The target is a thioesterase superfamily protein from Archaeoglobales. The site is a stretch of β-strands with hydrophobic and polar side chains, bordered by loops. A 72-residue minibinder meets it with two helices and a C-terminal loop.

Target sequence: MFHDLFGIEVLEVKDGFARVKAKVKKEFLNIHGTAHGGFIFTLADTAFGLAVNYDSPRMAINVNINFIKPAFEGDELVAEARVEGGGKRVKFCLLRVYRGDDLIAEGTAIAYGIKKV

Starting binder: DPEAERRAADLRGQGRDLNRQLADVLQEVDESESGEFSPAQMAAADDLLRRNREINAKIQVIAEAMYPGMNS

Computed backbone of the complex, before any changes:
């Protein structure tokens, strides 16, 4: 699985919330020596998927991430996803990525329940 | 730059509000009798997506100025 490549650990999963962590490894750096945006995105997306797929499968419709501060090799990043809106089928989530108390990235995501075809 | 940081945070808040509104439109469509977008709902969704892209472009300009090459 793509997520397994990043060493992502699940810290908490419940209906409408998930928290995961991963360490920034040398392999996750861009040419400038900071954590690649793709790694940070994947960490947030993993939390998002866990939070919205708790009761039934959903598809991501929209994921928007804004990168706030750089992260560096050795940093431990924690991503959280929390459902803050929607209904039974549509879920609106807030996404946040932290290094300790520092907000590294934040965003929103929308998921939609998958009908059986 | 504290002023730039405040401006970026304000823009991110605006983006979050736009995305919440988009989710509301999707929920309305899902709960409707037809399950399909009306012309007004389609126009609203298109407008929200366009405004969100404009907000993100502004945030990216600020982020690049503060941290060149971050997350590239």
């Amino acid at each position: 699985m793509f997520h397994d490549l990043f060493g992502i650990e699940v810290l908490e999963v419940k209906d409408g919330f998930a928290r995961v962590k991963a360490k920034v490894k040398k392999e996750f750096l861009n040419i400038h020596g900071t954590a690649h945006g793709g790694f940070i995105f994947t960490l947030a997306d993993t939390a998002f998927g866990l939070a919205v797929n708790y009761d039934s499968p959903r598809m991501a419709i929209n994921v928007n991430i804004n990168f706030i501060k750089p992260a560096f090799e050795g940093d431990e990043l924690v991503a959280e996803a929390r459902v803050e809106g929607g209904g039974k089928r549509v879920k609106f989530c807030l996404l946040r990525v932290y290094r300790g108390d520092d907000l590294i990235a934040e965003g929103t995501a929308i998921a939609y329940g998958i009908k059986k075809v | 730059d504290p002023e730039a940081e405040r401006r970026a945070a304000d823009l991110r808040g605006q983006g979050r509000d736009l995305n919440r509104q988009l989710a509301d439109v999707l929920q309305e469509v899902d709960e409707s009798e037809s399950g399909e977008f009306s012309p007004a709902q389609m126009a609203a969704a298109d407008d929200l997506l366009r405004r969100n892209r404009e907000i993100n472009a502004k945030i990216q300009v600020i982020a690049e100025a503060m941290y060149p090459g971050m997350n590239s």

All structures and binding outcomes here are computed predictions, with no measurements behind them. Each trial alters the parent sequence, meaning the best binder so far, and substitutions are carried forward only where stated.

## Trial 1: D30W/M70W

Binder Asp30, in helix 1, forms a salt bridge with target Arg89 and a hydrogen bond with target Tyr112, while Met70, in the binder's loop, lies along target Phe67 to Pro70. Modeling suggests that D30W/M70W greatly loosens binding relative to the parent sequence. The binder can no longer be placed reliably. Lost polar contacts or added bulk could be responsible, and the substitutions cannot be judged separately.

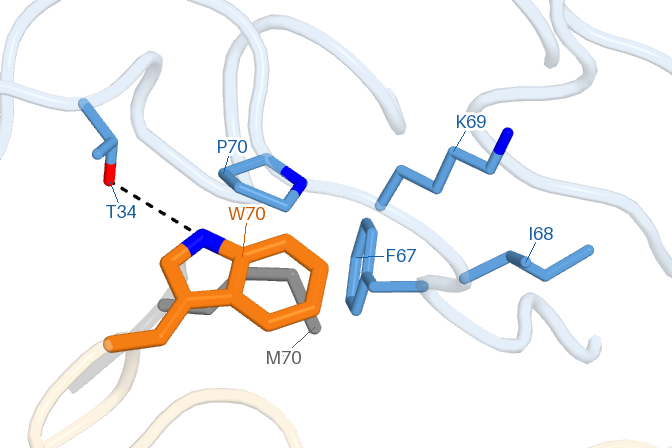
M70W near target Thr34 and Phe67 to Pro70, with the old side chain gray, the new one orange and target residues blue. Here and below, any dashes link polar atoms that lie close in one sampled model; a bond that most other predictions lack is treated as absent in the text.

## Trial 2: Y67L

Tyr67, in the binder's loop, rests against target Pro70. The predicted verdict on Y67L is sharply reduced binding. There is no dependable pose to inspect, but aromatic rings stack well on proline, and leucine may lack the flat face needed here.

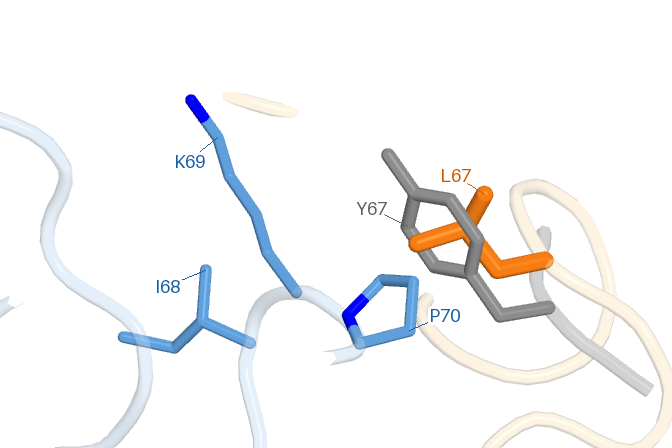
Y67L beside target Ile68, Lys69 and Pro70.

## Trial 3: R12A

Binder Arg12, in helix 1, lies across target Asn66 and Ile68 and forms a salt bridge with target Glu106. There is reason to expect that R12A makes binding weaker. Alanine touches only Glu106, and among other shifts, binder Leu26 leaves target Ile61 and Ile110. Losing both charge and reach is the likely cost.

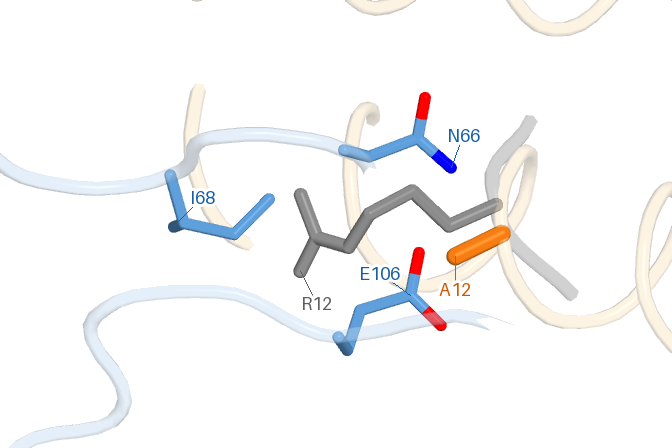
R12A with target Asn66, Ile68 and Glu106.

## Trial 4: I59L

Binder Ile59, in helix 2, sits against target Asn66. Carrying I59L, the binder is predicted to attach about as firmly as before. Leucine keeps the contact, so the branching of this side chain seems to matter little.

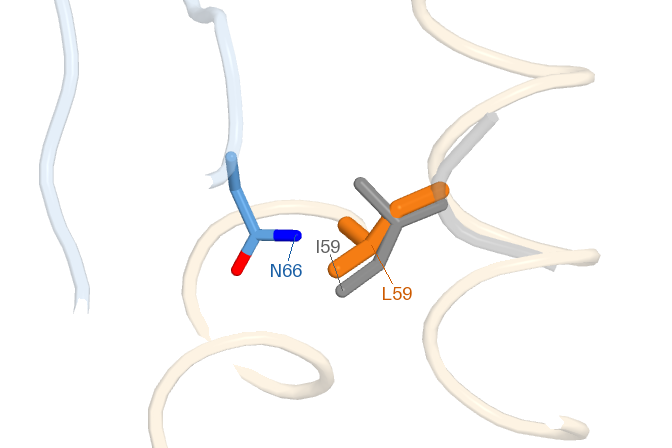
I59L next to target Asn66.

## Trial 5: A23M

Binder Ala23, in helix 1, nestles against target Phe92 and Ile110. The modeled complex suggests that A23M loosens binding. Methionine keeps Phe92 and reaches target Gly85, but gives up Ile110. The longer chain probably has to turn away from a space that a methyl group fills well.

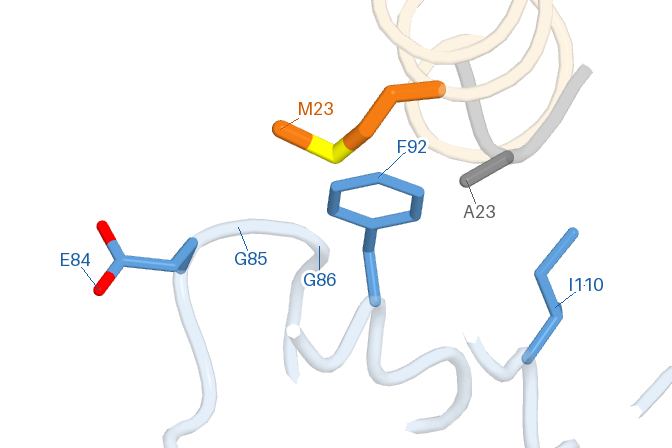
A23M among target Glu84, Gly85, Gly86, Phe92 and Ile110.

## Trial 6: L22M

Next door in helix 1, binder Leu22 also leans on target Ile110. The computed verdict on L22M is reduced binding. Methionine touches the same residue, so the contacts do not explain the difference.

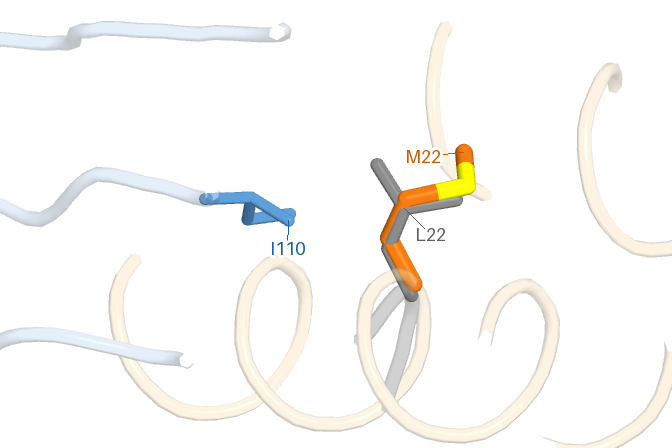
L22M beside target Ile110.

## Trial 7: R12Y

This substitution puts an aromatic ring where binder Arg12 spans target Asn66, Ile68 and Glu106. We can expect R12Y to make binding much weaker. Tyrosine touches the same residues but cannot form the salt bridge. Binder Asn56 also loses its hydrogen bond to target Asn66, although others appear elsewhere. Covering this surface is apparently no substitute for matching its charge.

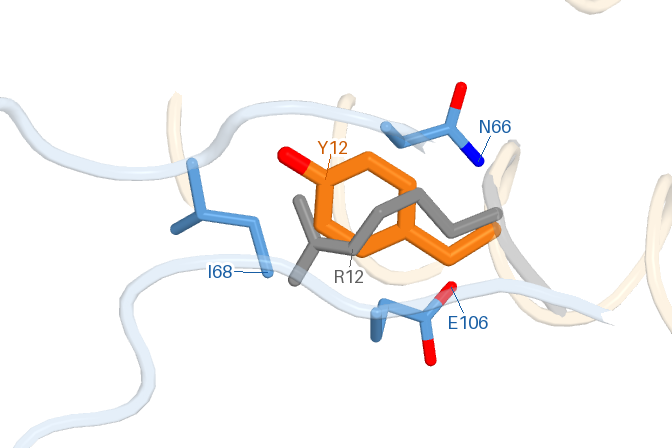
R12Y with target Asn66, Ile68 and Glu106.

## Trial 8: Q27V

Binder Gln27, in helix 1, touches Gly86 in a target loop. Carrying Q27V, the binder is predicted to attach more firmly. Valine keeps that contact and adds target Val90, plausibly extending the hydrophobic patch around binder Leu26. Q27V joins the parent sequence.

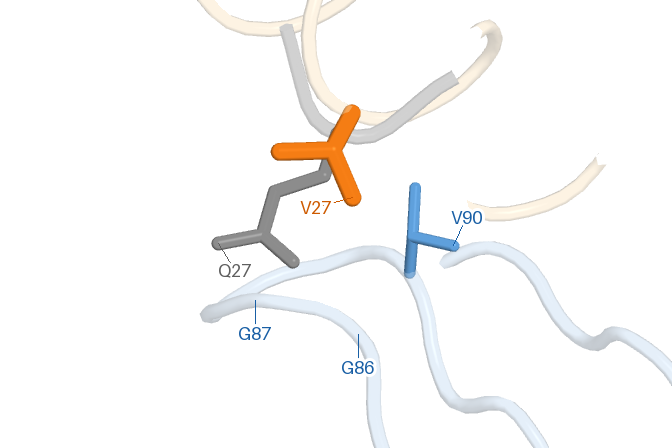
Q27V near target Gly86, Gly87 and Val90.

## Trial 9: N19M

Binder Asn19, in helix 1, lies against target Thr108 and hydrogen-bonds to it. The modeled complex suggests that N19M tightens binding. Methionine stays on Thr108 without the hydrogen bond. No new partner explains the gain, but a nonpolar chain may be cheaper to bury here than an amide, which must shed its bound water. N19M is carried forward alongside Q27V.

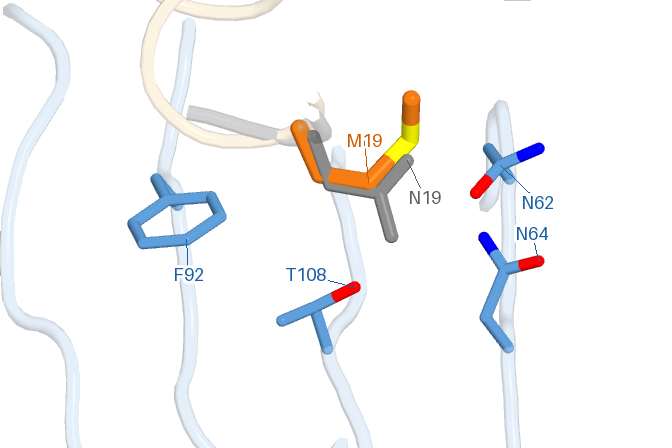
N19M among target Asn62, Asn64, Phe92 and Thr108.

## Trial 10: R12H

In the updated parent sequence, binder Arg12 still crosses target Asn66 and Ile68 and pairs with Glu106. The predicted verdict on R12H is greatly reduced binding. Histidine retains only Asn66. Shorter and mostly uncharged at neutral pH, it presumably cannot stand in as the glutamate's partner.

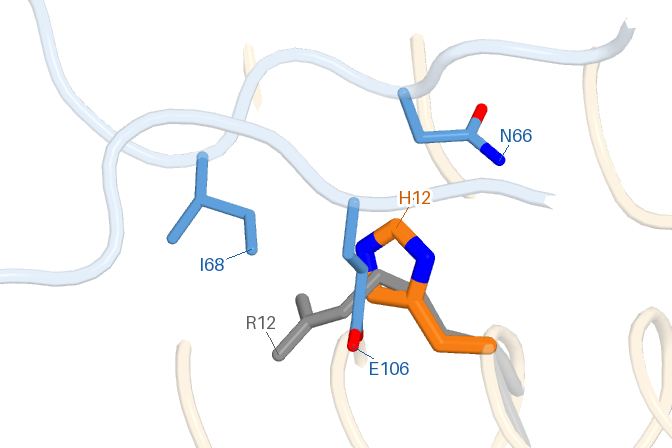
R12H with target Asn66, Ile68 and Glu106.

## Trial 11: A63N

Binder Ala63, in helix 2, just grazes target Phe67. There is reason to expect that A63N weakens binding. Asparagine does gain a hydrogen bond to the backbone of Phe67, but this may not repay the cost of fitting and desolvating a larger polar group.

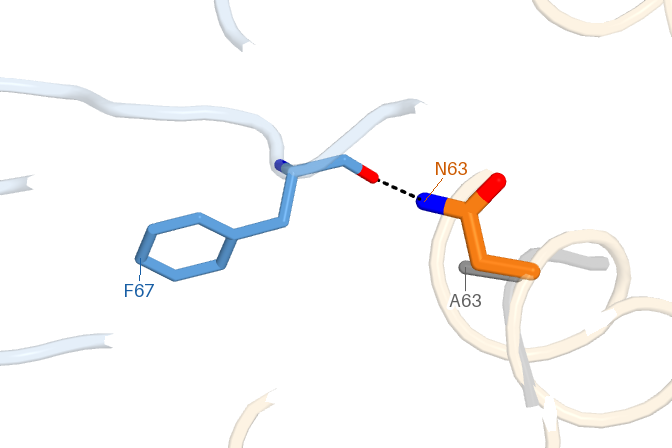
A63N beside target Phe67.

## Trial 12: M42Q

Binder Met42, in helix 2, has no lasting contact with the target. With M42Q, the binder is expected to hold on with about equal firmness. Glutamine also stays clear of the target, which probably accounts for the tolerance.

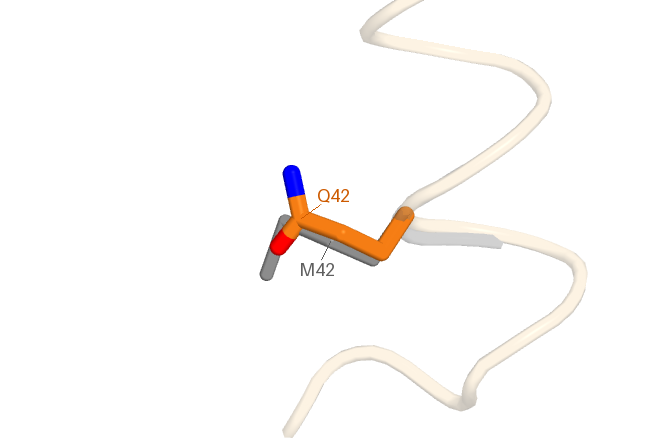
M42Q, with no target residue close enough to draw.

## Trial 13: Q60D/N71L

Binder Gln60, in helix 2, makes no persistent target contact. Asn71, in the binder's loop, touches target Phe67 and shares a backbone-to-backbone hydrogen bond with target Gly37. The modeled complex suggests that Q60D/N71L tightens binding. Asp60 remains unengaged, while Leu71 keeps Phe67 and loses the backbone bond. Leucine may suit the aromatic ring better, but neither substitution is tested alone, so the credit belongs to the pair. Both enter the parent sequence.

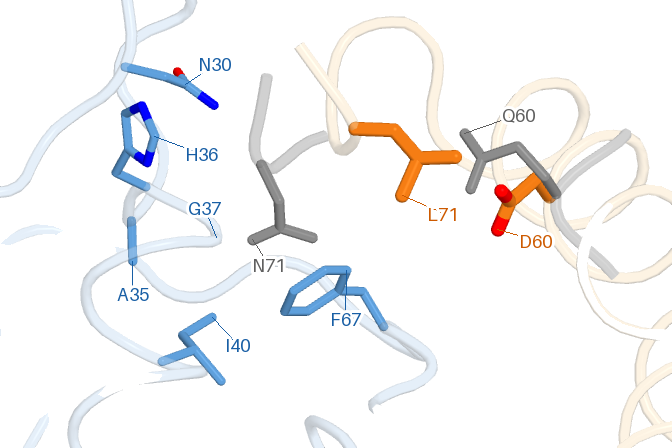
N71L and Q60D, with target residues including Asn30, Gly37, Ile40 and Phe67.

## Trial 14: Y67R

Tyr67 in the binder's loop now lies against target Lys69 and Pro70. The computed verdict on Y67R is reduced binding. Arginine finds no stable partner, and binder Met70 loses target Phe67, Ile68 and Lys69. Together with Y67L, this suggests that the tyrosine ring helps seat the surrounding loop.

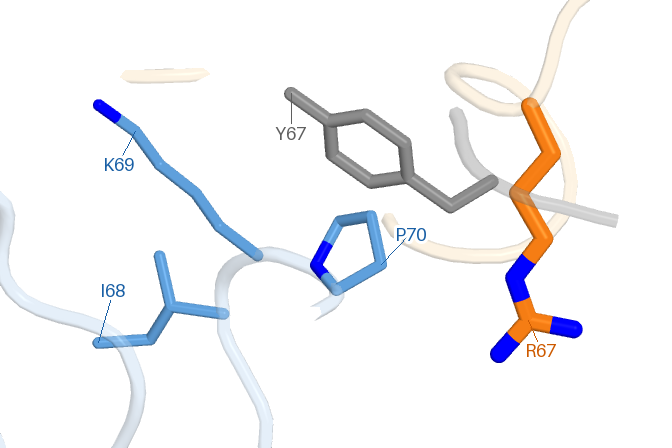
Y67R near target Ile68, Lys69 and Pro70.

## Trial 15: R12G/E31K

Both substitutions fall in binder helix 1, where Arg12 engages target Asn66, Ile68 and Glu106, and binder Glu31 has no regular target partner. There is reason to expect that R12G/E31K makes binding far weaker. Glycine only brushes Glu106, Lys31 stays unengaged, and binder Arg16 loses its own salt bridge to Glu106. The other position 12 variants point toward the missing arginine, and glycine can also destabilize a helix, but a contribution from E31K cannot be excluded.

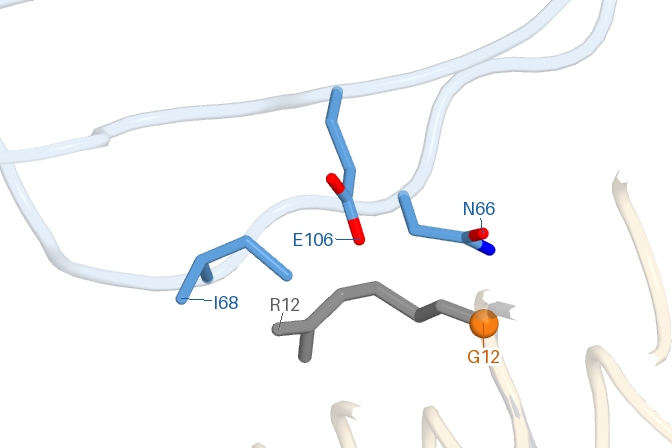
R12G with target Asn66, Ile68 and Glu106.

## Trial 16: V61A

Binder Val61, in helix 2, makes no sustained contact with the target. Carrying V61A, the binder is predicted to attach with much the same firmness. Alanine likewise stays out of the interface. A hydrogen bond appears between binder Asn52 and target Asn64, without evident benefit.

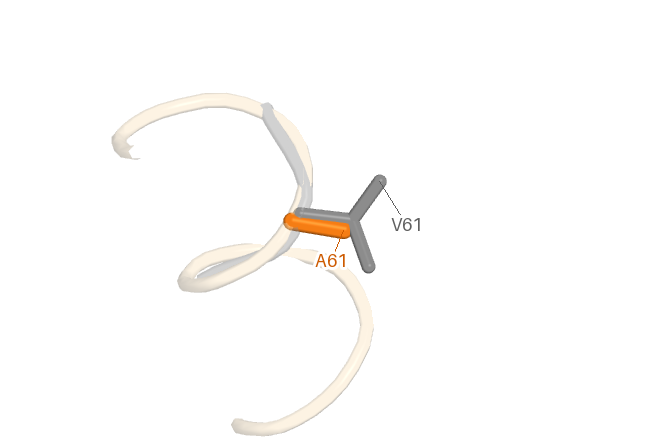
V61A, with no target residue near enough to show.

## Trial 17: V61A/S72Q

Here the same helix 2 substitution accompanies a change at the binder's terminal Ser72, which hydrogen-bonds to target His32. The predicted verdict on V61A/S72Q is essentially unchanged binding. Ala61 still has no target partner, and Gln72 rests against His32 without the hydrogen bond. Either the exchange is even or the chain end contributes little.

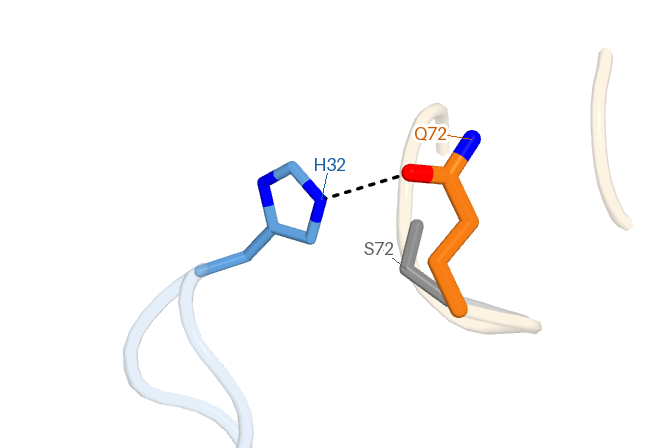
S72Q beside target His32.

## The final design

The best design is the parent sequence established in trial 13. It carries N19M/Q27V/Q60D/N71L and is predicted to bind far better than the starting binder, with a confidently modeled interface.

Final binder: DPEAERRAADLRGQGRDLMRQLADVLVEVDESESGEFSPAQMAAADDLLRRNREINAKIDVIAEAMYPGMLS

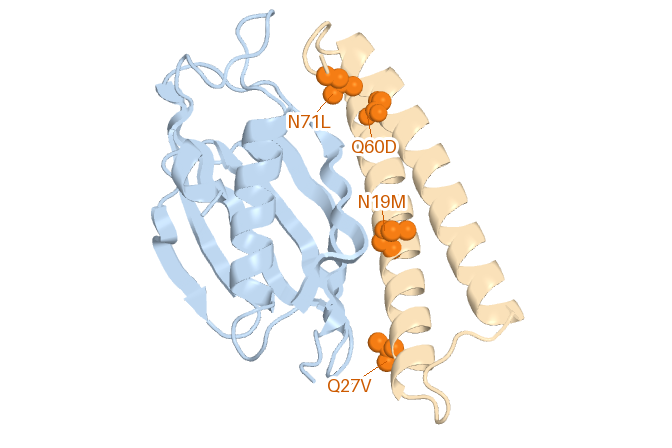
The final complex, with the target pale blue, the binder pale orange and side chains that differ from the start as orange spheres.

## What this target wants from a binder

The predictions favor a helix 1 with a hydrophobic middle flanked by charged residues. Binder Met19, Leu22, Ala23, Leu26 and Val27 cover the target surface formed by Val90, Phe92, Thr108 and Ile110. Nonpolar side chains fare better than the original amides at 19 and 27, but shape matters: methionine helps at 19 and hurts at 22 and 23.

At one end, binder Arg12 and Arg16 pair with target Glu106. Every variant lacking Arg12 fares worse, so a long, positively charged side chain appears to be needed there. At the other end, binder Asp30 meets target Arg89 and Tyr112, though its contribution is never isolated. Helix 2 supplies hydrogen bonds from Asn56 to target Asn64 and Asn66, accepts isoleucine or leucine at 59, and prefers alanine to asparagine at 63.

In the binder's loop, the models favor an aromatic Tyr67 against target Pro70, with binder Met70 and Leu71 on target Phe67, although the evidence for those last two comes from paired substitutions. The changes tried at binder positions 42, 61 and 72 make little difference. The predictions argue against replacing binder Arg12 or Tyr67, adding bulk at its interface alanines, or assuming that an extra hydrogen bond means tighter binding.